User: The target is Fe2+ transport system protein A from Coriobacteriia.

Target sequence: MTRLNEVAPGTTVRVKGVSGNVRLLTRLSSVGIMPGSTVVVRRNDKHRPVLVFERDTLLAINREEAQHIEVEEVA

Starting antibody Fv, numbered sequentially along each chain: VH: QVQLQQSGAELVRAGSSVKMSCKASGYTSTNFSINWVKQRPGQGLEWIGYILTYNGKTSYNEKFKGKTTLTVDRSSSTAYMQLRSLTSEDAAVYFCARGPIDLGDDSVGPFLSWGQGTTLTVSS VL: DIQMTQTTSSLSASLGDRVTISCRASQDIEKYLNWYQQKPDGTVKLLIYYTDNLGSGVPSRFSGSGSGTDYSLTISNLEHEDIATYFCQQDYSLPLTFGGGTKLEIK

Here is the predicted structure of the unmutated complex.
Amino acid sequence: MTRLNEVAPGTTVRVKGVSGNVRLLTRLSSVGIMPGSTVVVRRNDKHRPVLVFERDTLLAINREEAQHIEVEEVA
Amino acid sequence: QVQLQQSGAELVRAGSSVKMSCKASGYTSTNFSINWVKQRPGQGLEWIGYILTYNGKTSYNEKFKGKTTLTVDRSSSTAYMQLRSLTSEDAAVYFCARGPIDLGDDSVGPFLSWGQGTTLTVSS
Amino acid sequence: DIQMTQTTSSLSASLGDRVTISCRASQDIEKYLNWYQQKPDGTVKLLIYYTDNLGSGVPSRFSGSGSGTDYSLTISNLEHEDIATYFCQQDYSLPLTFGGGTKLEIK
């Protein structure tokens, strides 16, 4: 299962779920990200937050949280 | 879309203080940075500092640390910048600008939305 | 502090032209480079972030490139609405710093 922190910049992914962290799923949902949502990874450097684009907005997700977000690449 | 509405132009006497505001609208969630930027006439842009709307944490450009105080009122979604001991060098347009929505607490990022600017004139 | 240098302070071009605006950082900023447009009325908006990503609603005739210390903004097929001053800005480390700006005029 691919995790958000493993996705190369420029890649479009769909959120499958959040593993082991109900609080994270709630916070993602509050900004409009939930299972089924499509996001584009814009920046992913190993020592910096993952920057994703969704619904005309930019979200910064720290690396600890990003490793718990399950995704699949959109063909 | 979050819009940033800044308070109106100020004419203030040298030696006094001024407090200007930046109101975010279009959100009830305030989990982002508000950055302040100074532009003197015919000059470039200088970053003053930011405040995180979630917890009020600030970071200042060392150049402005004794000059400015950044605060936020979460209930009104309004950030404030106070400038003290005004001199002619403080006369400028001041912008607020917001960074990405931050699910952690250290992202400054690109400035996605800018306020319209507040013009400050300092009289002797 | 990281210094950002835009050596061209003003630039004149014709409608339909392609122009390139350069920006240099005093150290490697690993593509942490943004571009902003300031219209003559003073309003500012994001054009490009992280070197080459378009900001929301920005026409595709704007593009960014670069790496290390050297970055550029390219505007293709110039239109009257592109009369503005263009600033680069690094967000690699604090304090955040801007280039001095490049004013674009259309003759």

Expert: All structures and binding outcomes here are computational predictions, and none has been measured.

User: Relative to the starting design, is heavy-chain Gly104Tyr/light-chain Tyr32Gln a tighter or a looser binder?

Expert: Looser, by prediction, so the starting design remains the incumbent, the best so far. In CDR-H3, Gly104 only grazes the target, whereas tyrosine lies against target Arg27, Asn62 and Glu65. In CDR-L1, Tyr32 rests on target Arg43, Asp45 and Arg48 and hydrogen-bonds to Asp45. Glutamine keeps the Arg48 contact and bonds to Arg43 instead. Losing the ring may cost more than the new contacts repay, but either substitution could be responsible.

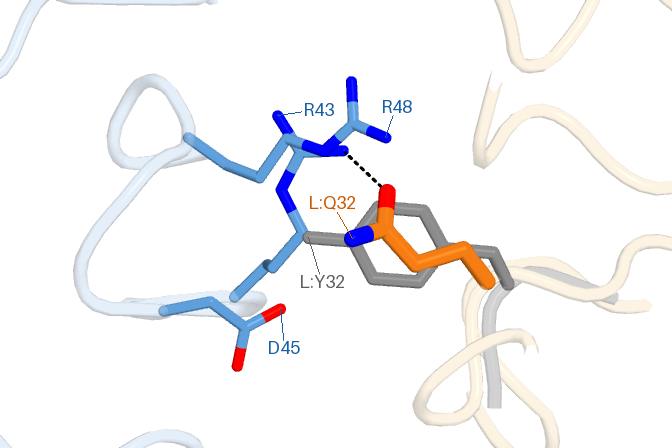
Light-chain Tyr32Gln beside target Arg43, Asp45 and Arg48, with the old side chain gray, the new one orange and target residues blue. Dashes in these pictures mark polar contacts in a single prediction; the text goes by what most predictions agree on, which may be fewer bonds.

User: Does heavy-chain Gly104Gln/light-chain Tyr32Trp leave the target bound more firmly?

Expert: No, far less firmly in the prediction, and no reliable pose emerges. Tryptophan is aromatic but bulkier than tyrosine, and lacks its hydroxyl for bonding to target Asp45. Glutamine may also crowd the loop at heavy-chain 104. Their effects cannot be separated.

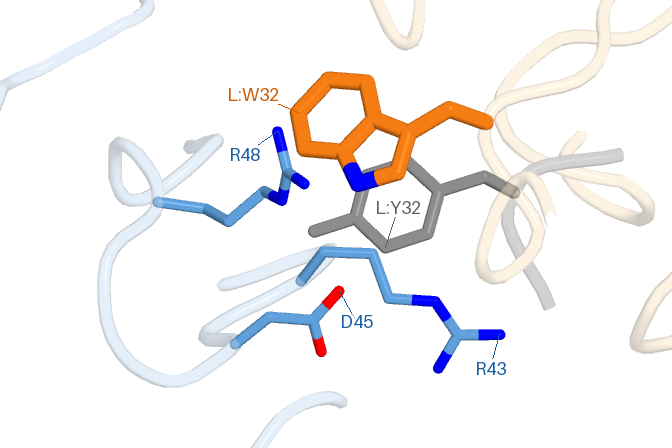
Light-chain Tyr32Trp with target Arg43, Asp45 and Arg48.

User: Could heavy-chain Pro100Phe boost binding?

Expert: No, it is predicted to reduce binding sharply. Pro100 in CDR-H3 sits against target Leu51 and Leu58, and with phenylalanine the complex cannot be modelled with confidence. Being hydrophobic is apparently not enough: proline's compact ring and restraint on the backbone may both matter.

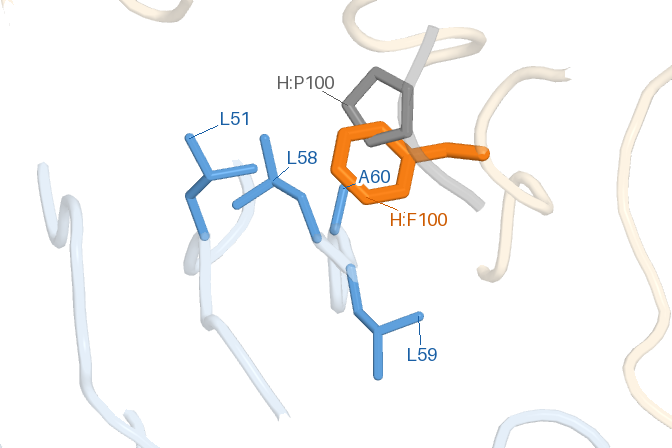
Heavy-chain Pro100Phe with target Leu51, Leu58, Leu59 and Ala60.

User: How would you rate heavy-chain Pro100Thr/light-chain Tyr50Asp?

Expert: Very harmful, according to the prediction, again without a dependable pose. Threonine puts a polar group where proline meets the target's leucines. In CDR-L2, Tyr50 leans on target Arg43 and hydrogen-bonds to Asp45, which an aspartate might repel. Either could account for the loss.

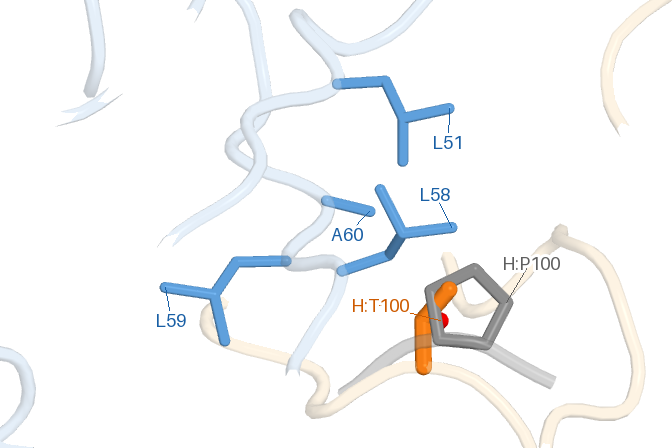
Heavy-chain Pro100Thr with target Leu51, Leu58, Leu59 and Ala60.

User: What is the expected affinity change for heavy-chain Leu103Ile?

Expert: A predicted increase, making this the new incumbent. Both residues at this CDR-H3 position touch target Leu28 and Ile61 and pair backbone to backbone with Ala60. Isoleucine trades a backbone hydrogen bond to target Arg27 for backbone pairing with Asn62, and heavy-chain Pro100 now reaches target Leu59. Beta-branched residues favor extended backbones, which may help the loop lie along the target's strand in this design.

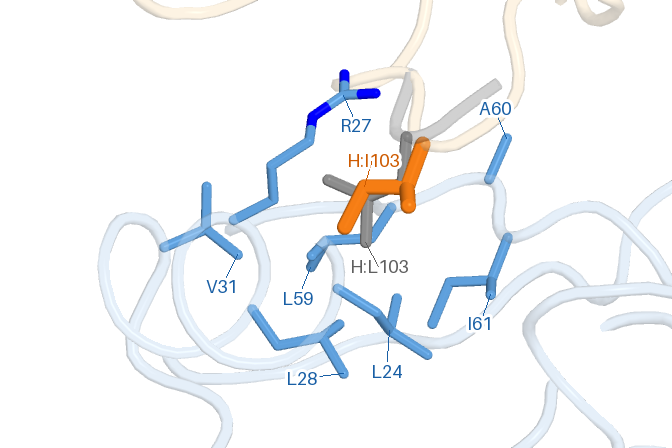
Heavy-chain Leu103Ile with target residues including Arg27, Leu28, Ala60 and Ile61.

User: Pick the word for the binding of light-chain Glu30Ser: stronger or weaker?

Expert: Stronger, as computed, and it is carried forward. Neither residue at this CDR-L1 position holds a steady contact with the target, so any effect is probably indirect, perhaps from removing a negative charge near target Asp45. Elsewhere, the heavy-chain Gly104 backbone gains a hydrogen bond to target Asn62, heavy-chain Asp106 meets target Pro49, and light-chain Tyr50 meets target Arg42.

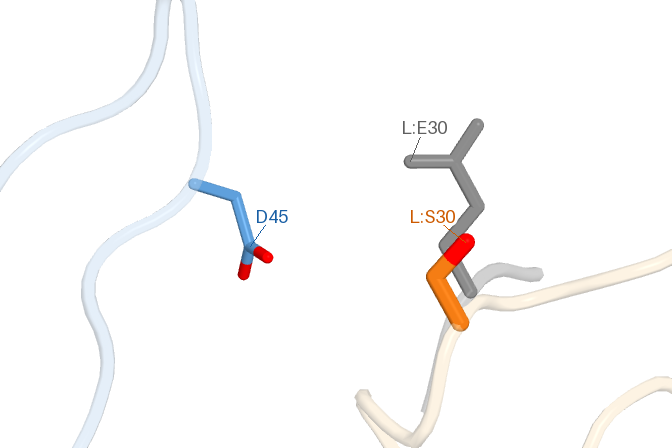
Light-chain Glu30Ser with target Asp45.

User: Is heavy-chain Ile101Leu tighter or looser than the incumbent?

Expert: Looser, in the model. Like isoleucine, leucine at this CDR-H3 position pairs its backbone with target Leu58 and Ala60 and touches Val31 and Leu59, and it even adds Thr57. However, heavy-chain Pro100 loses target Leu59, and heavy-chain Ile103 shifts from target Ile61 to Leu59. Moving the side chain's branch point seems to unsettle its neighbors.

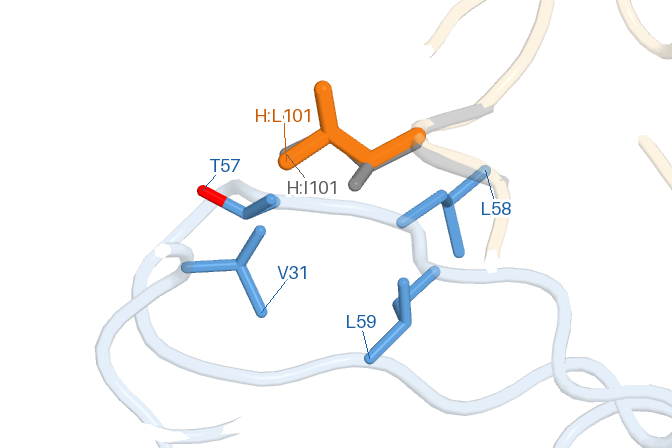
Heavy-chain Ile101Leu with target Val31, Thr57, Leu58 and Leu59.

User: Does heavy-chain Tyr54Gly/Asp105Ser hold the target more firmly?

Expert: Yes, more firmly by prediction, and both substitutions join the incumbent. Position 54 in CDR-H2 makes no lasting contact either way. In CDR-H3, Asp105 makes none either, but serine nestles against target Pro49, Ala60 and Asn62 and hydrogen-bonds to the Ala60 backbone. Meanwhile, heavy-chain Asp106 and Ser107 let go of target Pro49, and heavy-chain Ile103 leaves target Leu28. The small, uncharged serine is a plausible source of the gain, though this round does not isolate it.

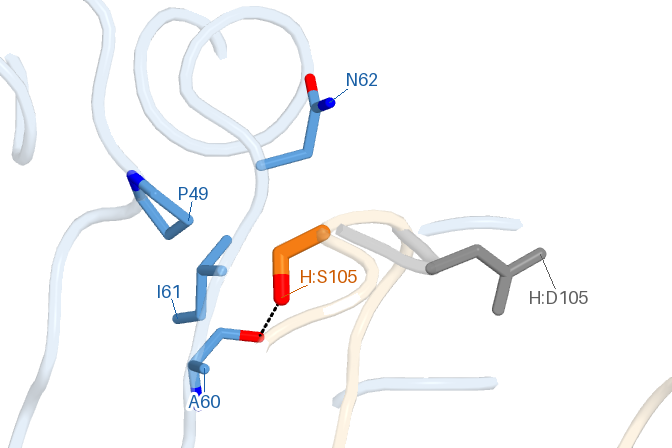
Heavy-chain Asp105Ser with target Pro49, Ala60, Ile61 and Asn62.

User: Could heavy-chain Ile101Pro improve binding?

Expert: No, a large drop is predicted. Proline has no backbone NH to donate, and the pairing with target Leu58 disappears, along with the side-chain contact with Leu59. Pairing with Ala60 survives, but heavy-chain Ser105 loses its own bond to that residue, and heavy-chain Ile103 slides from target Ile61 toward Arg27 and Leu28. The loop appears to depend on an intact strand-like pairing.

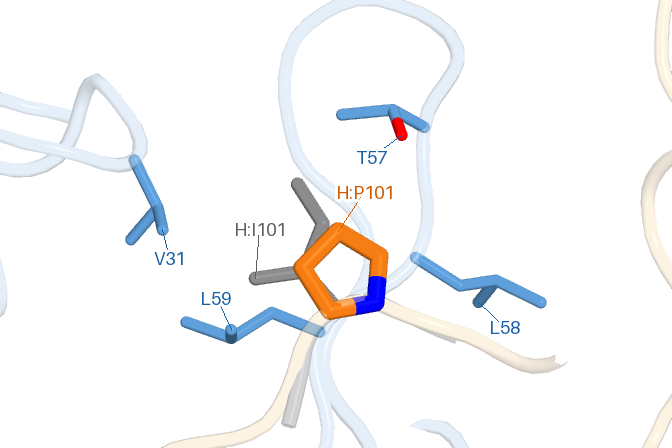
Heavy-chain Ile101Pro with target Val31, Thr57, Leu58 and Leu59.

User: How does light-chain Tyr49Leu rate?

Expert: Harmful, the prediction suggests. This framework tyrosine hydrogen-bonds to target Arg42 and lies against Arg42, Leu51 and Leu58. Leucine touches target Phe53 and Leu58 but offers the arginine no polar partner, which may explain the loss. Heavy-chain Pro100 also comes away from target Leu51 and Leu59.

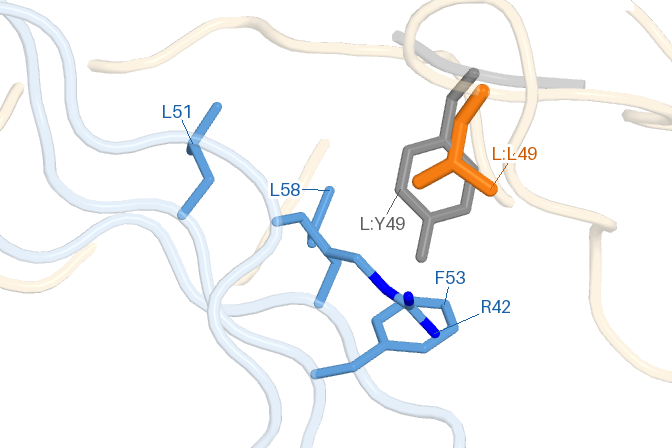
Light-chain Tyr49Leu with target Arg42, Leu51, Phe53 and Leu58.

User: What affinity change is expected from light-chain Asp91Ser?

Expert: A predicted decrease. Asp91 in CDR-L3 forms a salt bridge with target Arg43, while serine merely brushes Arg48. Light-chain Tyr32 also loses its contact with that Arg43. A new backbone hydrogen bond from light-chain Ser30 to the same arginine seems a poor replacement for the charge pair.

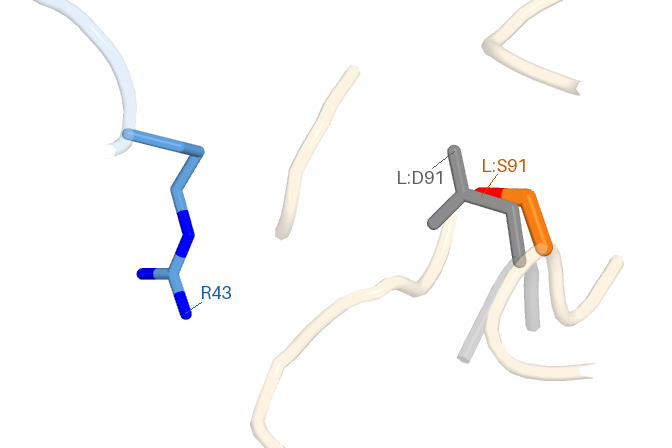
Light-chain Asp91Ser with target Arg43.

User: Is binding stronger or weaker with light-chain Asn53Glu?

Expert: Weaker, as modelled. Asn53 in CDR-L2 touches target Arg42 and hydrogen-bonds to it. Glutamate keeps the contact and forms a salt bridge, while light-chain Ser56 loses its hydrogen bond to target Asp56. The contacts do not fully explain the result, but a new salt bridge is no guarantee of improvement.

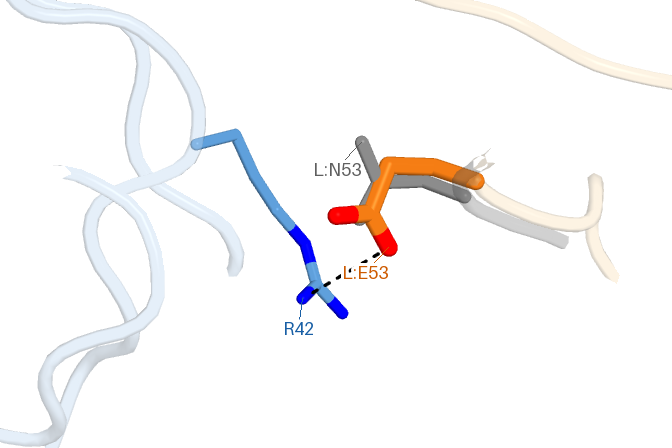
Light-chain Asn53Glu with target Arg42.

User: Is the reversion heavy-chain Ile103Leu tighter or looser?

Expert: Neither; predicted affinity about matches the incumbent's, and isoleucine stays. Leucine now makes the same backbone bonds to target Ala60 and Asn62 and the same contact with Ile61, though heavy-chain Ser105 slips off target Asn62. Isoleucine's earlier advantage seems to depend on context, perhaps because the intervening substitutions now help seat the loop.

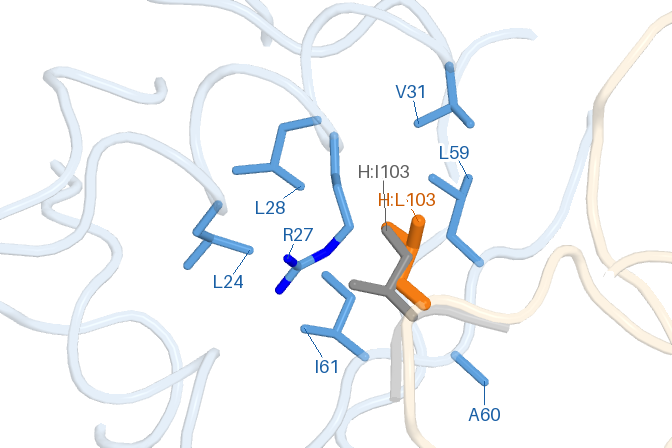
Heavy-chain Ile103Leu with target residues including Leu28, Leu59, Ala60 and Ile61.

User: Does light-chain Tyr49Arg/Ser56Leu grip the target more firmly?

Expert: No, much less firmly by prediction, with no trustworthy pose. Arginine would bring a positive charge next to target Arg42, where tyrosine makes a hydrogen bond. In CDR-L2, leucine cannot reproduce serine's hydrogen bond to target Asp56. Repulsion is plausible, but the pair leaves the cause open.

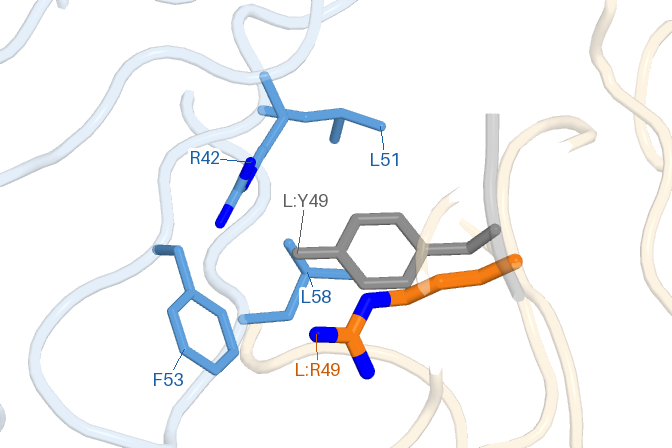
Light-chain Tyr49Arg with target Arg42, Leu51, Phe53 and Leu58.

User: Could heavy-chain Ser105Ile boost binding?

Expert: No, computed binding falls steeply. Isoleucine still touches target Pro49, Ala60 and Asn62, but has no hydroxyl to bond with the Ala60 backbone. Light-chain Tyr50 also loses target Arg42. This site seems to call for a small hydrogen-bonding side chain rather than hydrophobic bulk.

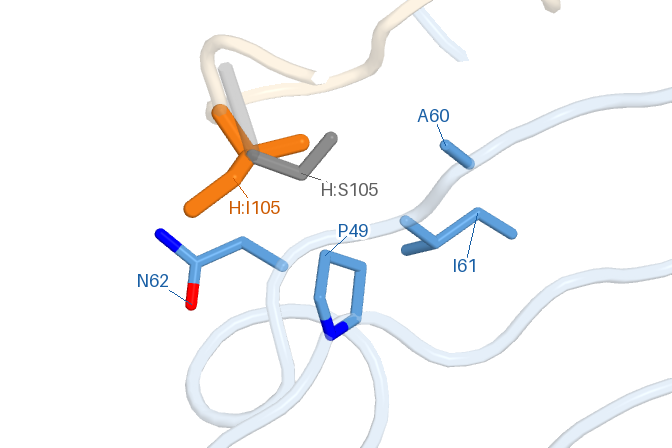
Heavy-chain Ser105Ile with target Pro49, Ala60, Ile61 and Asn62.

User: How would you rate light-chain Tyr49Glu?

Expert: Beneficial, by prediction, and it becomes the incumbent. Glutamate gives up tyrosine's contact with target Leu51, keeps Leu58, and forms salt bridges with both Arg42 and Arg43. Around it, light-chain Asn34 gains a hydrogen bond to target Arg43, the light-chain Leu54 backbone gains one to target Arg42, and light-chain Asn53 switches its bond to that arginine's backbone. A site that rewards a partner for these arginines would also fit the poorer results with leucine and arginine.

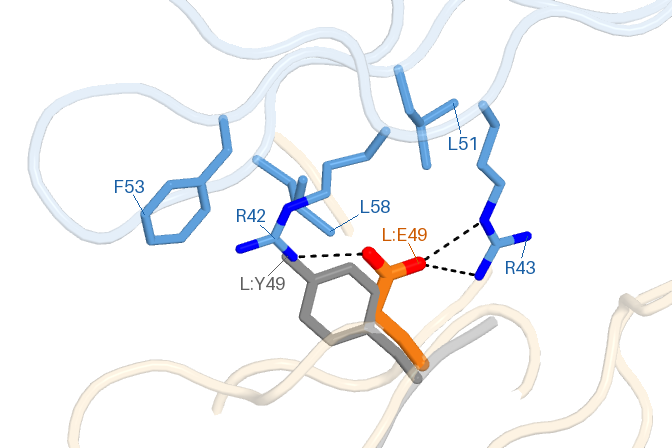
Light-chain Tyr49Glu with target Arg42, Arg43, Leu51, Phe53 and Leu58.

User: What is the expected affinity change for heavy-chain Gly109Glu/light-chain Asn53Glu?

Expert: A large predicted decrease, and the binding pose is uncertain. Gly109 in CDR-H3 only skims target Arg43 and Leu51, and there may be no room for a side chain. Light-chain Asn53 bonds to the backbone of target Arg42, a role glutamate may not fill. Asn53Glu fares poorly alone in an earlier round, but its share of this loss is unknown.

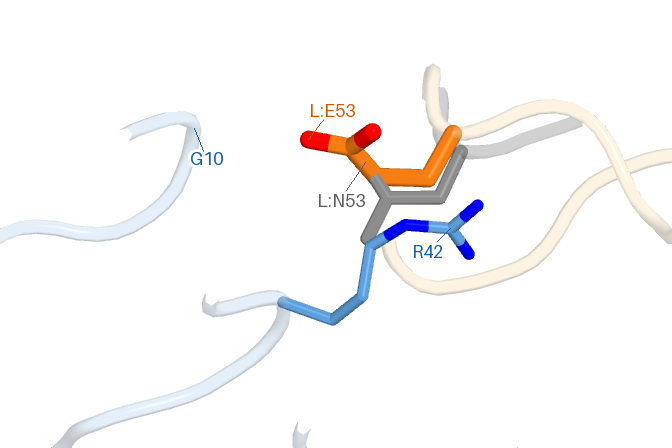
Light-chain Asn53Glu with target Gly10 and Arg42.

User: Which design comes out best overall?

Expert: The one carrying heavy-chain Tyr54Gly/Leu103Ile/Asp105Ser and light-chain Glu30Ser/Tyr49Glu. It is predicted to bind far better than the starting design, and its interface is modelled with confidence.

Its sequence: VH: QVQLQQSGAELVRAGSSVKMSCKASGYTSTNFSINWVKQRPGQGLEWIGYILTGNGKTSYNEKFKGKTTLTVDRSSSTAYMQLRSLTSEDAAVYFCARGPIDIGSDSVGPFLSWGQGTTLTVSS VL: DIQMTQTTSSLSASLGDRVTISCRASQDISKYLNWYQQKPDGTVKLLIEYTDNLGSGVPSRFSGSGSGTDYSLTISNLEHEDIATYFCQQDYSLPLTFGGGTKLEIK

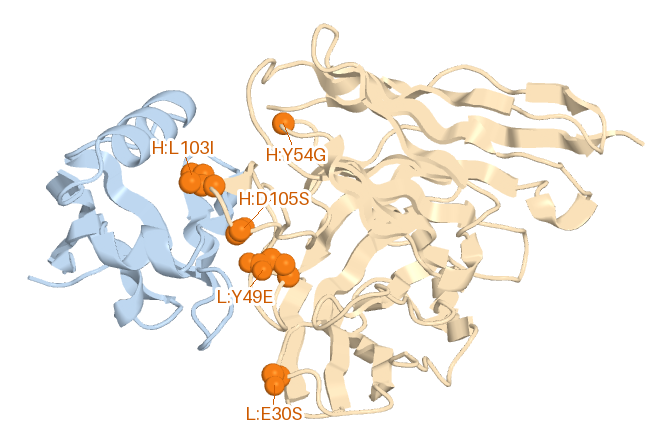
The whole final complex, with the target pale blue, the binder pale orange and side chains that differ from the start as orange spheres.

User: What does this target want from a binder?

Expert: The predictions favor a CDR-H3 that pairs backbone to backbone with target Leu58, Ala60 and Asn62. On the heavy chain, that means proline at 100, isoleucine at 101, isoleucine or leucine at 103, and a small hydrogen-bonding serine at 105, with Pro110 and Leu112 covering target Leu58.

On the light chain, they favor acidic residues at 49, facing target Arg42 and Arg43, and at 91, facing Arg43. Neutral asparagine suits 53, and serine is preferred to glutamate at 30. Light-chain Tyr32 and Tyr50 hydrogen-bond to target Asp45 and are worth keeping, although they are only replaced in paired substitutions.

The predictions argue against phenylalanine at heavy-chain 100, proline or leucine at 101 and hydrophobic bulk at 105, and against leucine or probably a positive charge at light-chain 49. Heavy-chain Gly104 and Gly109 are safest left alone, again on paired evidence only. Acidic residues appear to help at specific sites, so adding one simply because a target arginine is nearby is not favored.